# A minibinder along the strand edge of a PqqD family protein

The surface this binder covers, on a bacterial PqqD family protein, has three parts: the exposed edge of a β-strand, a largely hydrophobic groove between that strand and the neighbouring helices, and a sheet face that mixes greasy and charged side chains. All the structures and binding effects described here come from computational prediction, with no laboratory measurement behind them.

Target sequence: MLSSKEAAPMYGSLSLSTRLQIPEGVVHRDLEGELVLLNLDTGIYFGLDPVGTRIWHLLETGRTLSQVVSMLLEEYDVTEAQGRQDLERFIGQMLEKGLIAIANETVS

Starting design, 78 residues: QRRSRSESDKGFASLFDFTELVSEIEREAAEKYPDAKSPLDAFFAVVEERRESGLLSFGIFRALAAIVELEFDVENLQ

A model of the two together, with the target as the first chain:
Amino acid sequence: MLSSKEAAPMYGSLSLSTRLQIPEGVVHRDLEGELVLLNLDTGIYFGLDPVGTRIWHLLETGRTLSQVVSMLLEEYDVTEAQGRQDLERFIGQMLEKGLIAIANETVS
Amino acid sequence: QRRSRSESDKGFASLFDFTELVSEIEREAAEKYPDAKSPLDAFFAVVEERRESGLLSFGIFRALAAIVELEFDVENLQ
Repeated sequence: MLSSKEAAPMYGSLSLSTRLQIPEGVVHRDLEGELVLLNLDTGIYFGLDPVGTRIWHLLETGRTLSQVVSMLLEEYDVTEAQGRQDLERFIGQMLEKGLIAIANETVS
Repeated sequence: QRRSRSESDKGFASLFDFTELVSEIEREAAEKYPDAKSPLDAFFAVVEERRESGLLSFGIFRALAAIVELEFDVENLQ
């Protein structure tokens, strides 16, 4: 039997070359460096702190995860590995809540 | 290391889920303002009451106000 948690690889979930997009059903409002999001399909509201808001806008403008990591390393006192790990956690949360989506269509 | 993490924001992005707070305010609004012109007006009335009573941080109040603005915009797109 597989260990359900340790055997679930992260391989297909996220890579720095993964293309992400903002779904049409997500709308937002800016609050002086923070953000409120509404997922129109679920009716659920979310808030992003200043760092999350910056990441959101970078993705909204078409930046890749690799570019986002580079910009975070310029602004924050983190190693590349730590910055990437924290970004992957945040992106995973956003994907889980339907606030961003993977743009790759070949996985069907 | 040139730039430190902002200790106040933990250095990395946080996602806040408003579901519980919004649901709580919606229930209070329906109870207190059953005759409001719209559910959105009732919702915002509760938000303002909580702000005036000191029950909301400024940041949370601003987020809830933005939620009201988003609901209004969505309704006017229909």

The binder's N-terminal loop runs over the target's helices and leads into a short strand. Binder Ser14, Phe16 and Phe18 make backbone hydrogen bonds with target Asp49, Gly47 and Tyr45 respectively, while binder Leu15 points into the groove. The binder's helix 3 lies across the sheet face, near target Arg29 and Tyr45. Each step modifies the best design so far and is compared with it.

## The N-terminal loop and helix 3

Step 1 changes the binder's lysine 10 to aspartate, and predicted binding is essentially unchanged. The lysine has no lasting contact with the target, whereas the aspartate rests against target Arg89. Although the charges are complementary, no salt bridge appears, and the substitution is not kept.

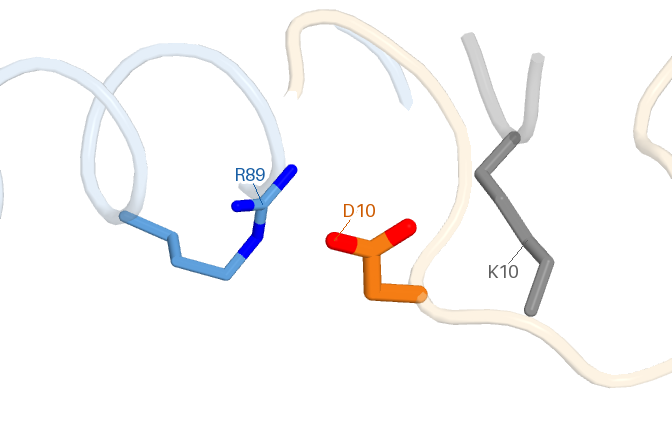
Lysine 10 to aspartate near target Arg89, with the old binder laid onto the new pose; in the close-ups, old side chains are gray, new ones orange and target residues blue. In every panel, a dashed line is a polar contact in that particular model; the discussion ignores those that don't recur across predictions.

Step 2 changes phenylalanine 12 to glutamine and phenylalanine 16 to leucine, and this form is predicted to perform on a par with the best design so far. Gln12 gives up contact with target Leu72 and Val78 but hydrogen-bonds to Asp86, perhaps an even trade. Leu16 keeps the backbone bond to target Gly47, which needs no aromatic ring. Neither is retained.

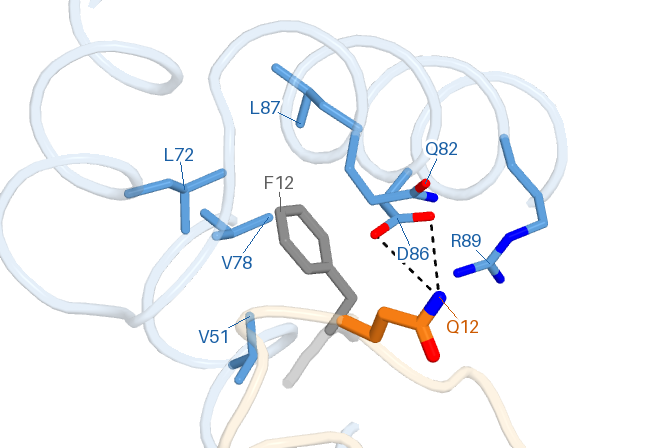
Phenylalanine 12 to glutamine, among target Leu72, Val78 and Asp86.

Step 3 changes alanine 66 to glycine and glutamate 71 to methionine, which together seem to help predicted binding. Gly66 only grazes target Arg29, Leu31 and Val36, where alanine sat snugly. Met71 replaces a hydrogen bond to target Tyr45 with nonpolar contact, and binder Ile67, Glu69 and Leu70 gain contacts on the sheet. The helix may be settling closer, though neither substitution can take the credit alone. Both are carried forward.

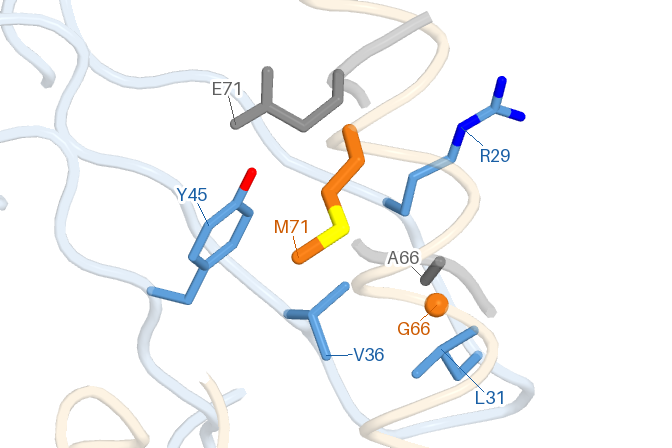
Alanine 66 to glycine and glutamate 71 to methionine, with target Arg29, Leu31, Val36 and Tyr45.

Step 4 changes glutamine 1, alanine 13 and isoleucine 67 all to tyrosine, and the binder is expected to grip the target far worse. The modelling finds no reliable placement for it. Beforehand, Gln1 just brushes target Asp77, Ala13 nestles against Val51 and Phe90, and Ile67 meets Val36 and Tyr45. A large ring could plausibly crowd either of the latter two sites, but the cause cannot be isolated. All are dropped.

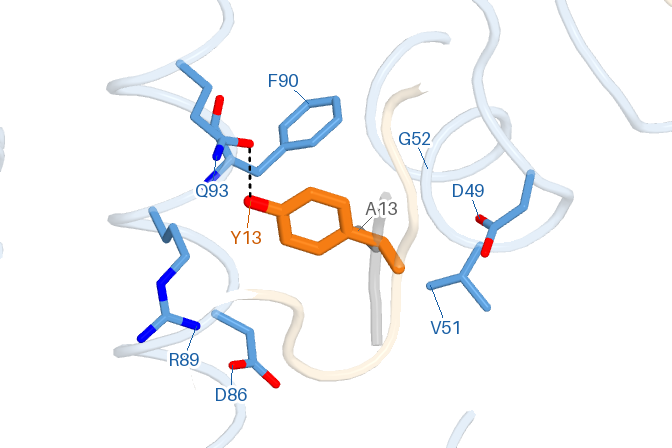
Alanine 13 to tyrosine, near target Val51, Arg89 and Phe90.

## The paired strand and its surroundings

Step 5 changes phenylalanine 16 to valine, aspartate 17 to leucine and methionine 71 to tryptophan, and predicted binding is severely impaired. Val16 keeps the bond to target Gly47 but loses Asp49, and Leu17 touches target Phe46 as the aspartate did. Trp71 hardly reaches target Tyr45, and binder Ile67 loses target Val36. Bulk at position 71 is one suspect, and the set is discarded.

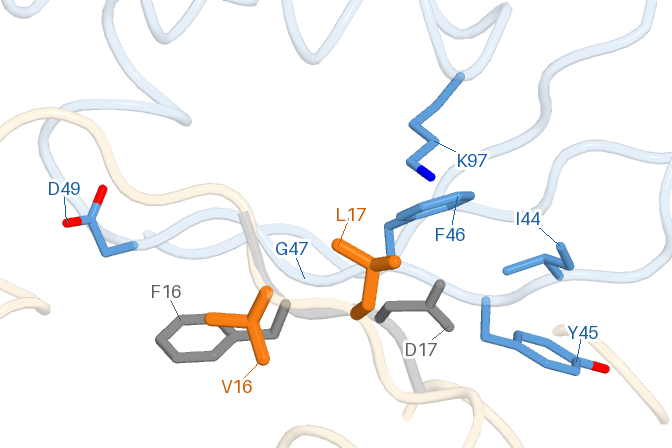
Phenylalanine 16 to valine and aspartate 17 to leucine, along target Phe46, Gly47 and Asp49.

Step 6 changes arginine 5 to tyrosine and phenylalanine 16 to histidine, giving a form computed to match the best design so far. Tyr5 still lies against target Val78 and Gln82, with a hydrogen bond to Asp86 replacing the salt bridge. His16 keeps only the backbone bond to target Gly47, suggesting that the ring's other contacts add little. Neither is adopted.

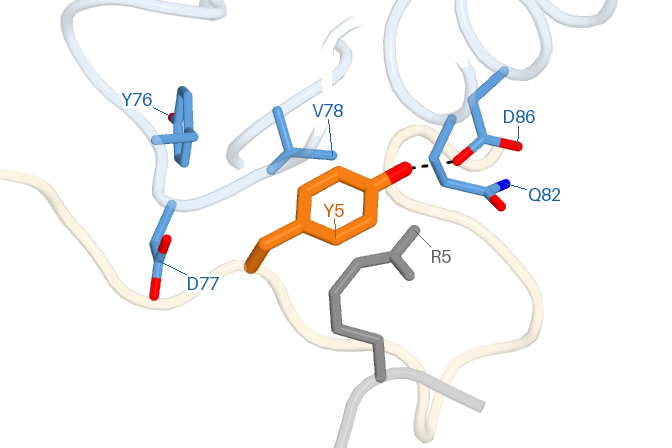
Arginine 5 to tyrosine near target Val78, Gln82 and Asp86, with the old binder laid onto the new pose.

Step 7 changes phenylalanine 12 and leucine 15 to tyrosine and phenylalanine 16 to glutamine, which appears to hurt modelled binding. Tyr12 shifts from target Leu72 toward Tyr76 and Val78, and Gln16 keeps its backbone bond. Tyr15 still meets target Phe46 and Gln93 but loses Leu48, Met94 and Leu99. A long, hydroxyl-tipped ring probably fits this greasy groove poorly, although it is not tested alone. The variant is set aside.

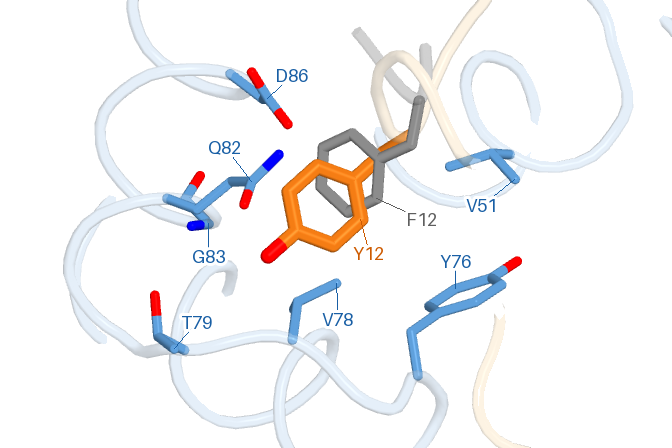
Phenylalanine 12 to tyrosine, beside target Val51, Tyr76, Val78 and Asp86.

Step 8 changes leucine 15 to isoleucine, glycine 59 to arginine and isoleucine 60 to serine, and the binder is predicted to grip better. Ile15 stays in the groove, exchanging target Leu99 for Phe90 and Lys97. Arg59 brings a positive charge just within reach of target Glu34, where glycine made no contact. Position 60 stays off the target in both forms. The source of the gain is unresolved, and all three go forward.

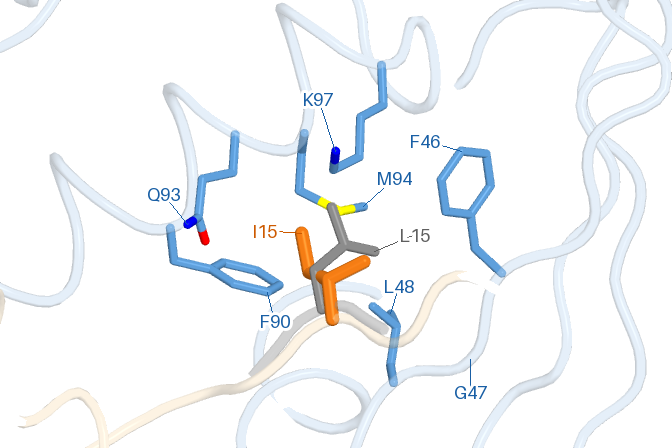
Leucine 15 to isoleucine, among target Phe46, Leu48, Phe90, Met94 and Lys97.

Step 9 changes lysine 10 to aspartate and leucine 21 to isoleucine, leaving predicted binding much as it was. Asp10 gains a hydrogen bond to target Arg89, but through its backbone, so its charge is again not paired. Neither version of residue 21 engages the target. The design stays as it is.

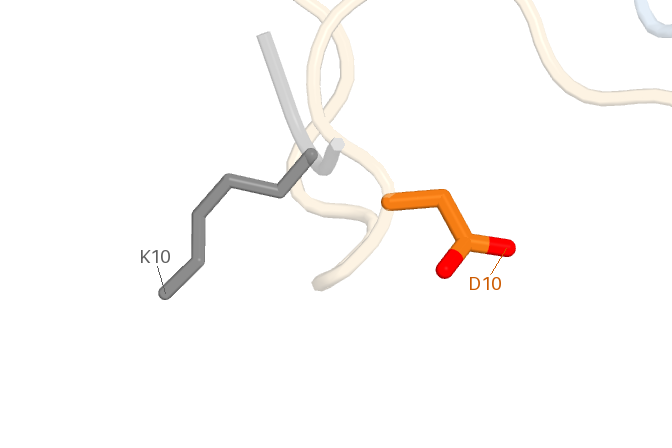
Lysine 10 to aspartate, with the old binder laid onto the new pose and no target residue close enough to draw.

Step 10 changes arginine 2 to lysine and isoleucine 15 to leucine, and the modelled performance is level with the best design so far. Residue 2 has no stable contact either way, while Leu15 regains target Leu99 and lets go of Phe90 and Lys97. The groove seems to accept both isomers, hinting that step 8 owes more to position 59 or 60. Arg2 and Ile15 remain.

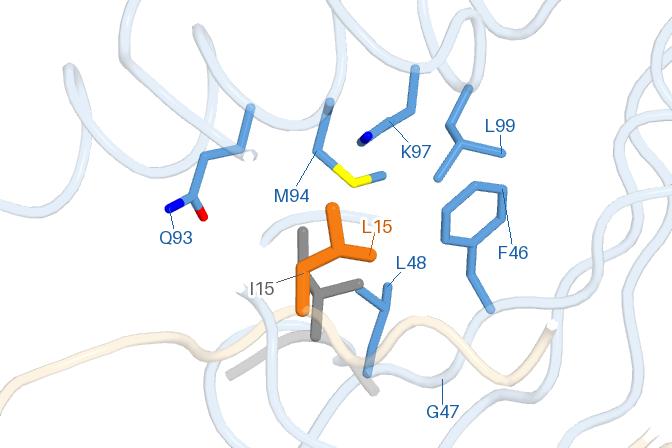
Isoleucine 15 to leucine, among target Phe46, Leu48, Met94 and Leu99.

Step 11 changes arginine 5 to proline and phenylalanine 16 to methionine, which seems not to matter for predicted binding. Proline forfeits only a glancing contact with target Gln82 and Asp86. Met16 preserves the backbone bond to target Gly47, although it and binder Ser14 lose some contact with Asp49. Neither is kept.

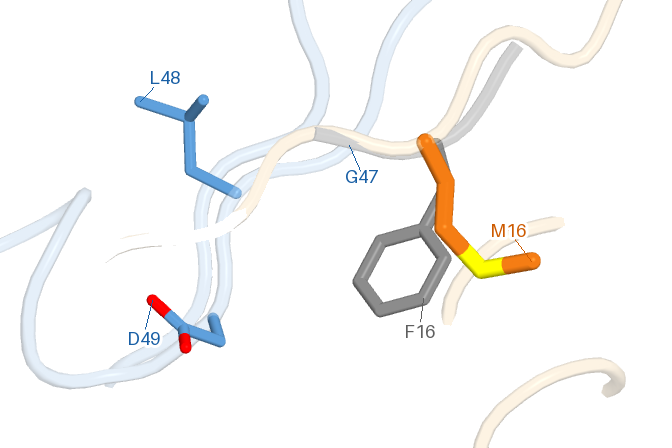
Phenylalanine 16 to methionine, beside target Gly47, Leu48 and Asp49.

Step 12 changes phenylalanine 16 to leucine and phenylalanine 18 to valine, and the expected grip is far weaker. Both backbone bonds survive, but Val18 touches only target Tyr45, whereas the ring also covered Phe46 and Gly47. Binder Leu70 loses Tyr45 too, and binder Arg62 loses its salt bridge with target Glu32. Since Leu16 is tolerated in step 2, the smaller residue 18 is the likelier cause. Both phenylalanines stay.

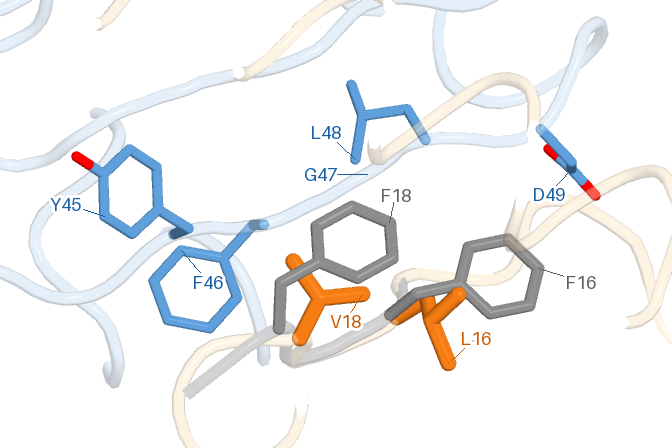
Phenylalanine 16 to leucine and phenylalanine 18 to valine, along target Tyr45, Phe46 and Gly47.

## Helix 3 on the sheet face

Step 13 changes methionine 71 to phenylalanine, and this alone sharply impairs predicted binding. The ring still touches target Tyr45, but neighbouring binder Leu70 loses both Leu37 and Tyr45 on the target. A rigid aromatic may displace the helix where flexible methionine can adapt, which would also fit the tryptophan in step 5. Met71 remains.

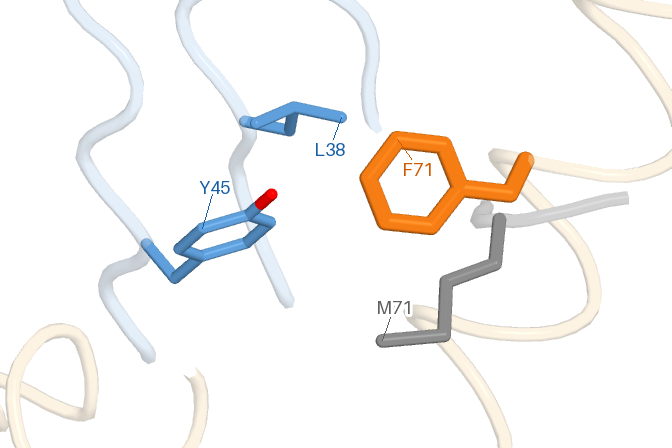
Methionine 71 to phenylalanine, beside target Leu38 and Tyr45.

Step 14 changes glycine 66 to tryptophan, and this form is predicted to perform worse than the best design so far. Tryptophan makes fuller contact than glycine, spreading over target Val27, His28, Arg29 and Val36. However, binder Leu70 loses Val27 and His28, and binder Glu69 loses some contact with Arg29. The large ring appears to take space its neighbours use better, so Gly66 stays.

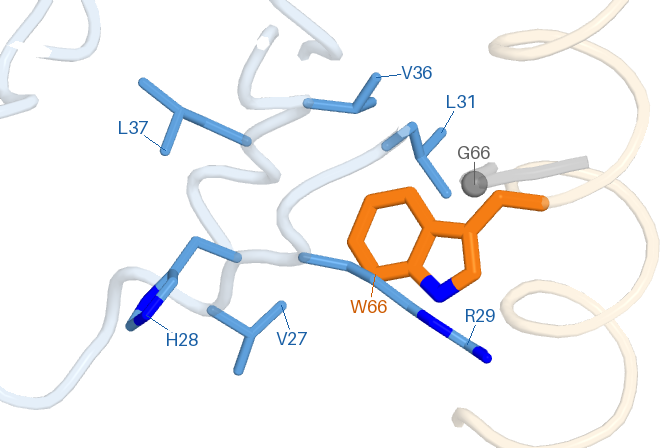
Glycine 66 to tryptophan, against target Val27, His28, Arg29 and Val36.

Step 15 changes glutamate 69 to leucine, which seems to help computed binding. A salt bridge to target Arg29 disappears, but leucine still lies against that residue, and binder Arg62 gains contact with target Glu34. Exposed salt bridges often contribute little because water competes for both charges, so covering the arginine's hydrocarbon stem may be worth more. Leu69 is carried forward.

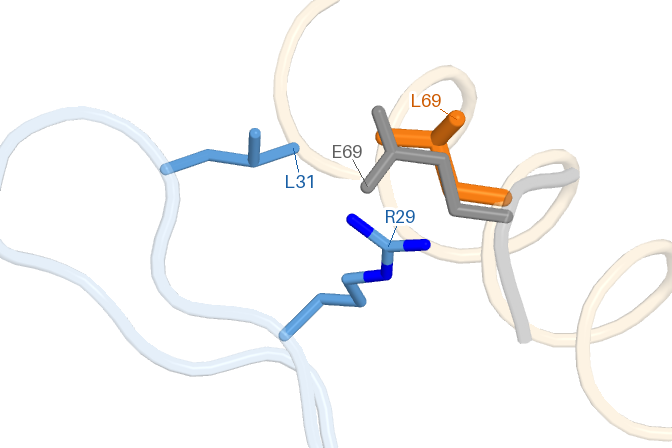
Glutamate 69 to leucine, near target Arg29 and Leu31.

## The N-terminal tail and the strand

Step 16 changes arginine 2 to lysine, serine 4 to arginine and phenylalanine 16 to methionine, and the binder is predicted to grip about the same. Unlike the arginine, Lys2 reaches target Tyr76, Asp77 and the backbone of Leu73. Residue 4 remains free, and Met16 again keeps the bond to target Gly47 while losing Asp49. None is retained.

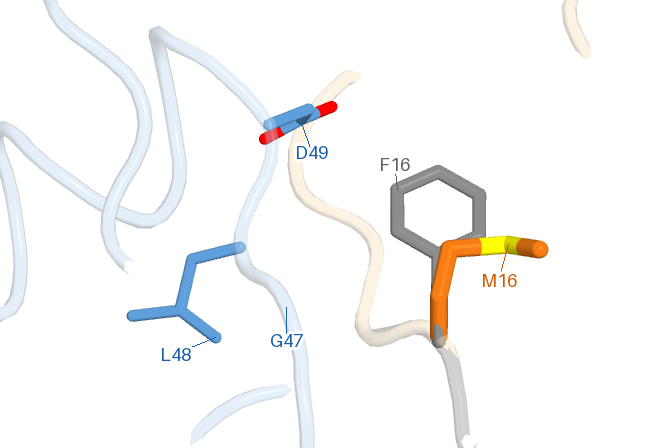
Phenylalanine 16 to methionine, next to target Gly47 and Asp49.

Step 17 changes alanine 13 to glutamine, phenylalanine 16 to leucine and phenylalanine 18 to tryptophan, and predicted binding is impaired. Gln13 leaves target Val51 and Phe90 and only skims Asp49 and Arg89, while binder Ser14 loses a hydrogen bond to Asp49. Leu16 and Trp18 keep their backbone bonds, but Trp18 no longer covers target Gly47. Poor fit at 13 or 18 could be responsible, and the set is dropped.

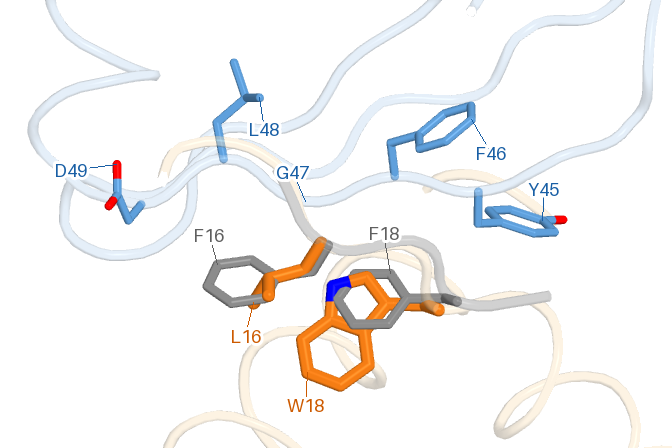
Phenylalanine 16 to leucine and phenylalanine 18 to tryptophan, along target Tyr45, Phe46 and Gly47.

Step 18 changes only arginine 2 to lysine, and the result is modelled as on a par with the best design so far. Lys2 bonds to the backbone of target Leu73 and lies along Glu74 to Asp77, contacts the arginine lacks. They are absent with the same lysine in step 10, so the tail is probably too mobile to anchor anything. Arg2 stays.

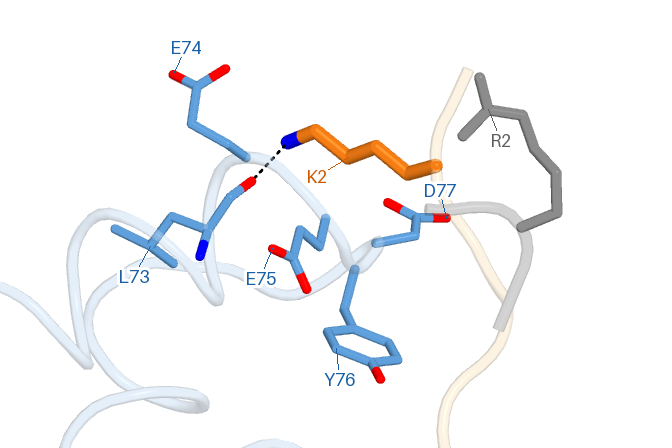
Arginine 2 to lysine near target Leu73 to Asp77, with the old binder laid onto the new pose.

## What the target asks of a binder

The best design overall comes from step 15 and carries Ile15, Arg59, Ser60, Gly66, Leu69 and Met71. Its interface is modelled with confidence, and it is predicted to bind far better than the starting design.

Final design: QRRSRSESDKGFASIFDFTELVSEIEREAAEKYPDAKSPLDAFFAVVEERRESGLLSFRSFRALAGIVLLMFDVENLQ

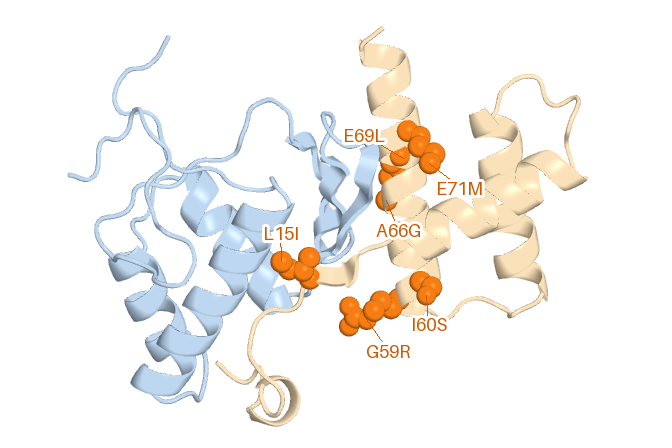
The whole final complex, with the target pale blue, the binder pale orange and side chains that differ from the start as orange spheres.

Along the strand edge, the predictions favor backbone pairing from binder positions 14, 16 and 18 to target Asp49, Gly47 and Tyr45. Position 16 accepts varied side chains, while position 15 suits leucine or isoleucine in the groove by target Phe46, Leu48 and Met94. Alanine at 13 and phenylalanine at 18 are the safest choices, since every variant replacing them fares worse, though always alongside other substitutions.

On the sheet face, the predictions favor a small residue at binder position 66, leucine at 69 and flexible methionine at 71, with Leu70 lying across target Val27, Leu37 and Tyr45. Charges sit well around this patch: in the final model, binder Asp73 pairs with target Arg29, Arg59 with Glu34, and Arg62 with Glu32 and Glu34.

The things to avoid are large rings at 66 and 71, and probably bulk at 13 and tyrosine at 15. Extra contacts from binder positions 2 and 10 bring no predicted benefit, and a new contact that dislodges Leu70 tends to cost more than it gains.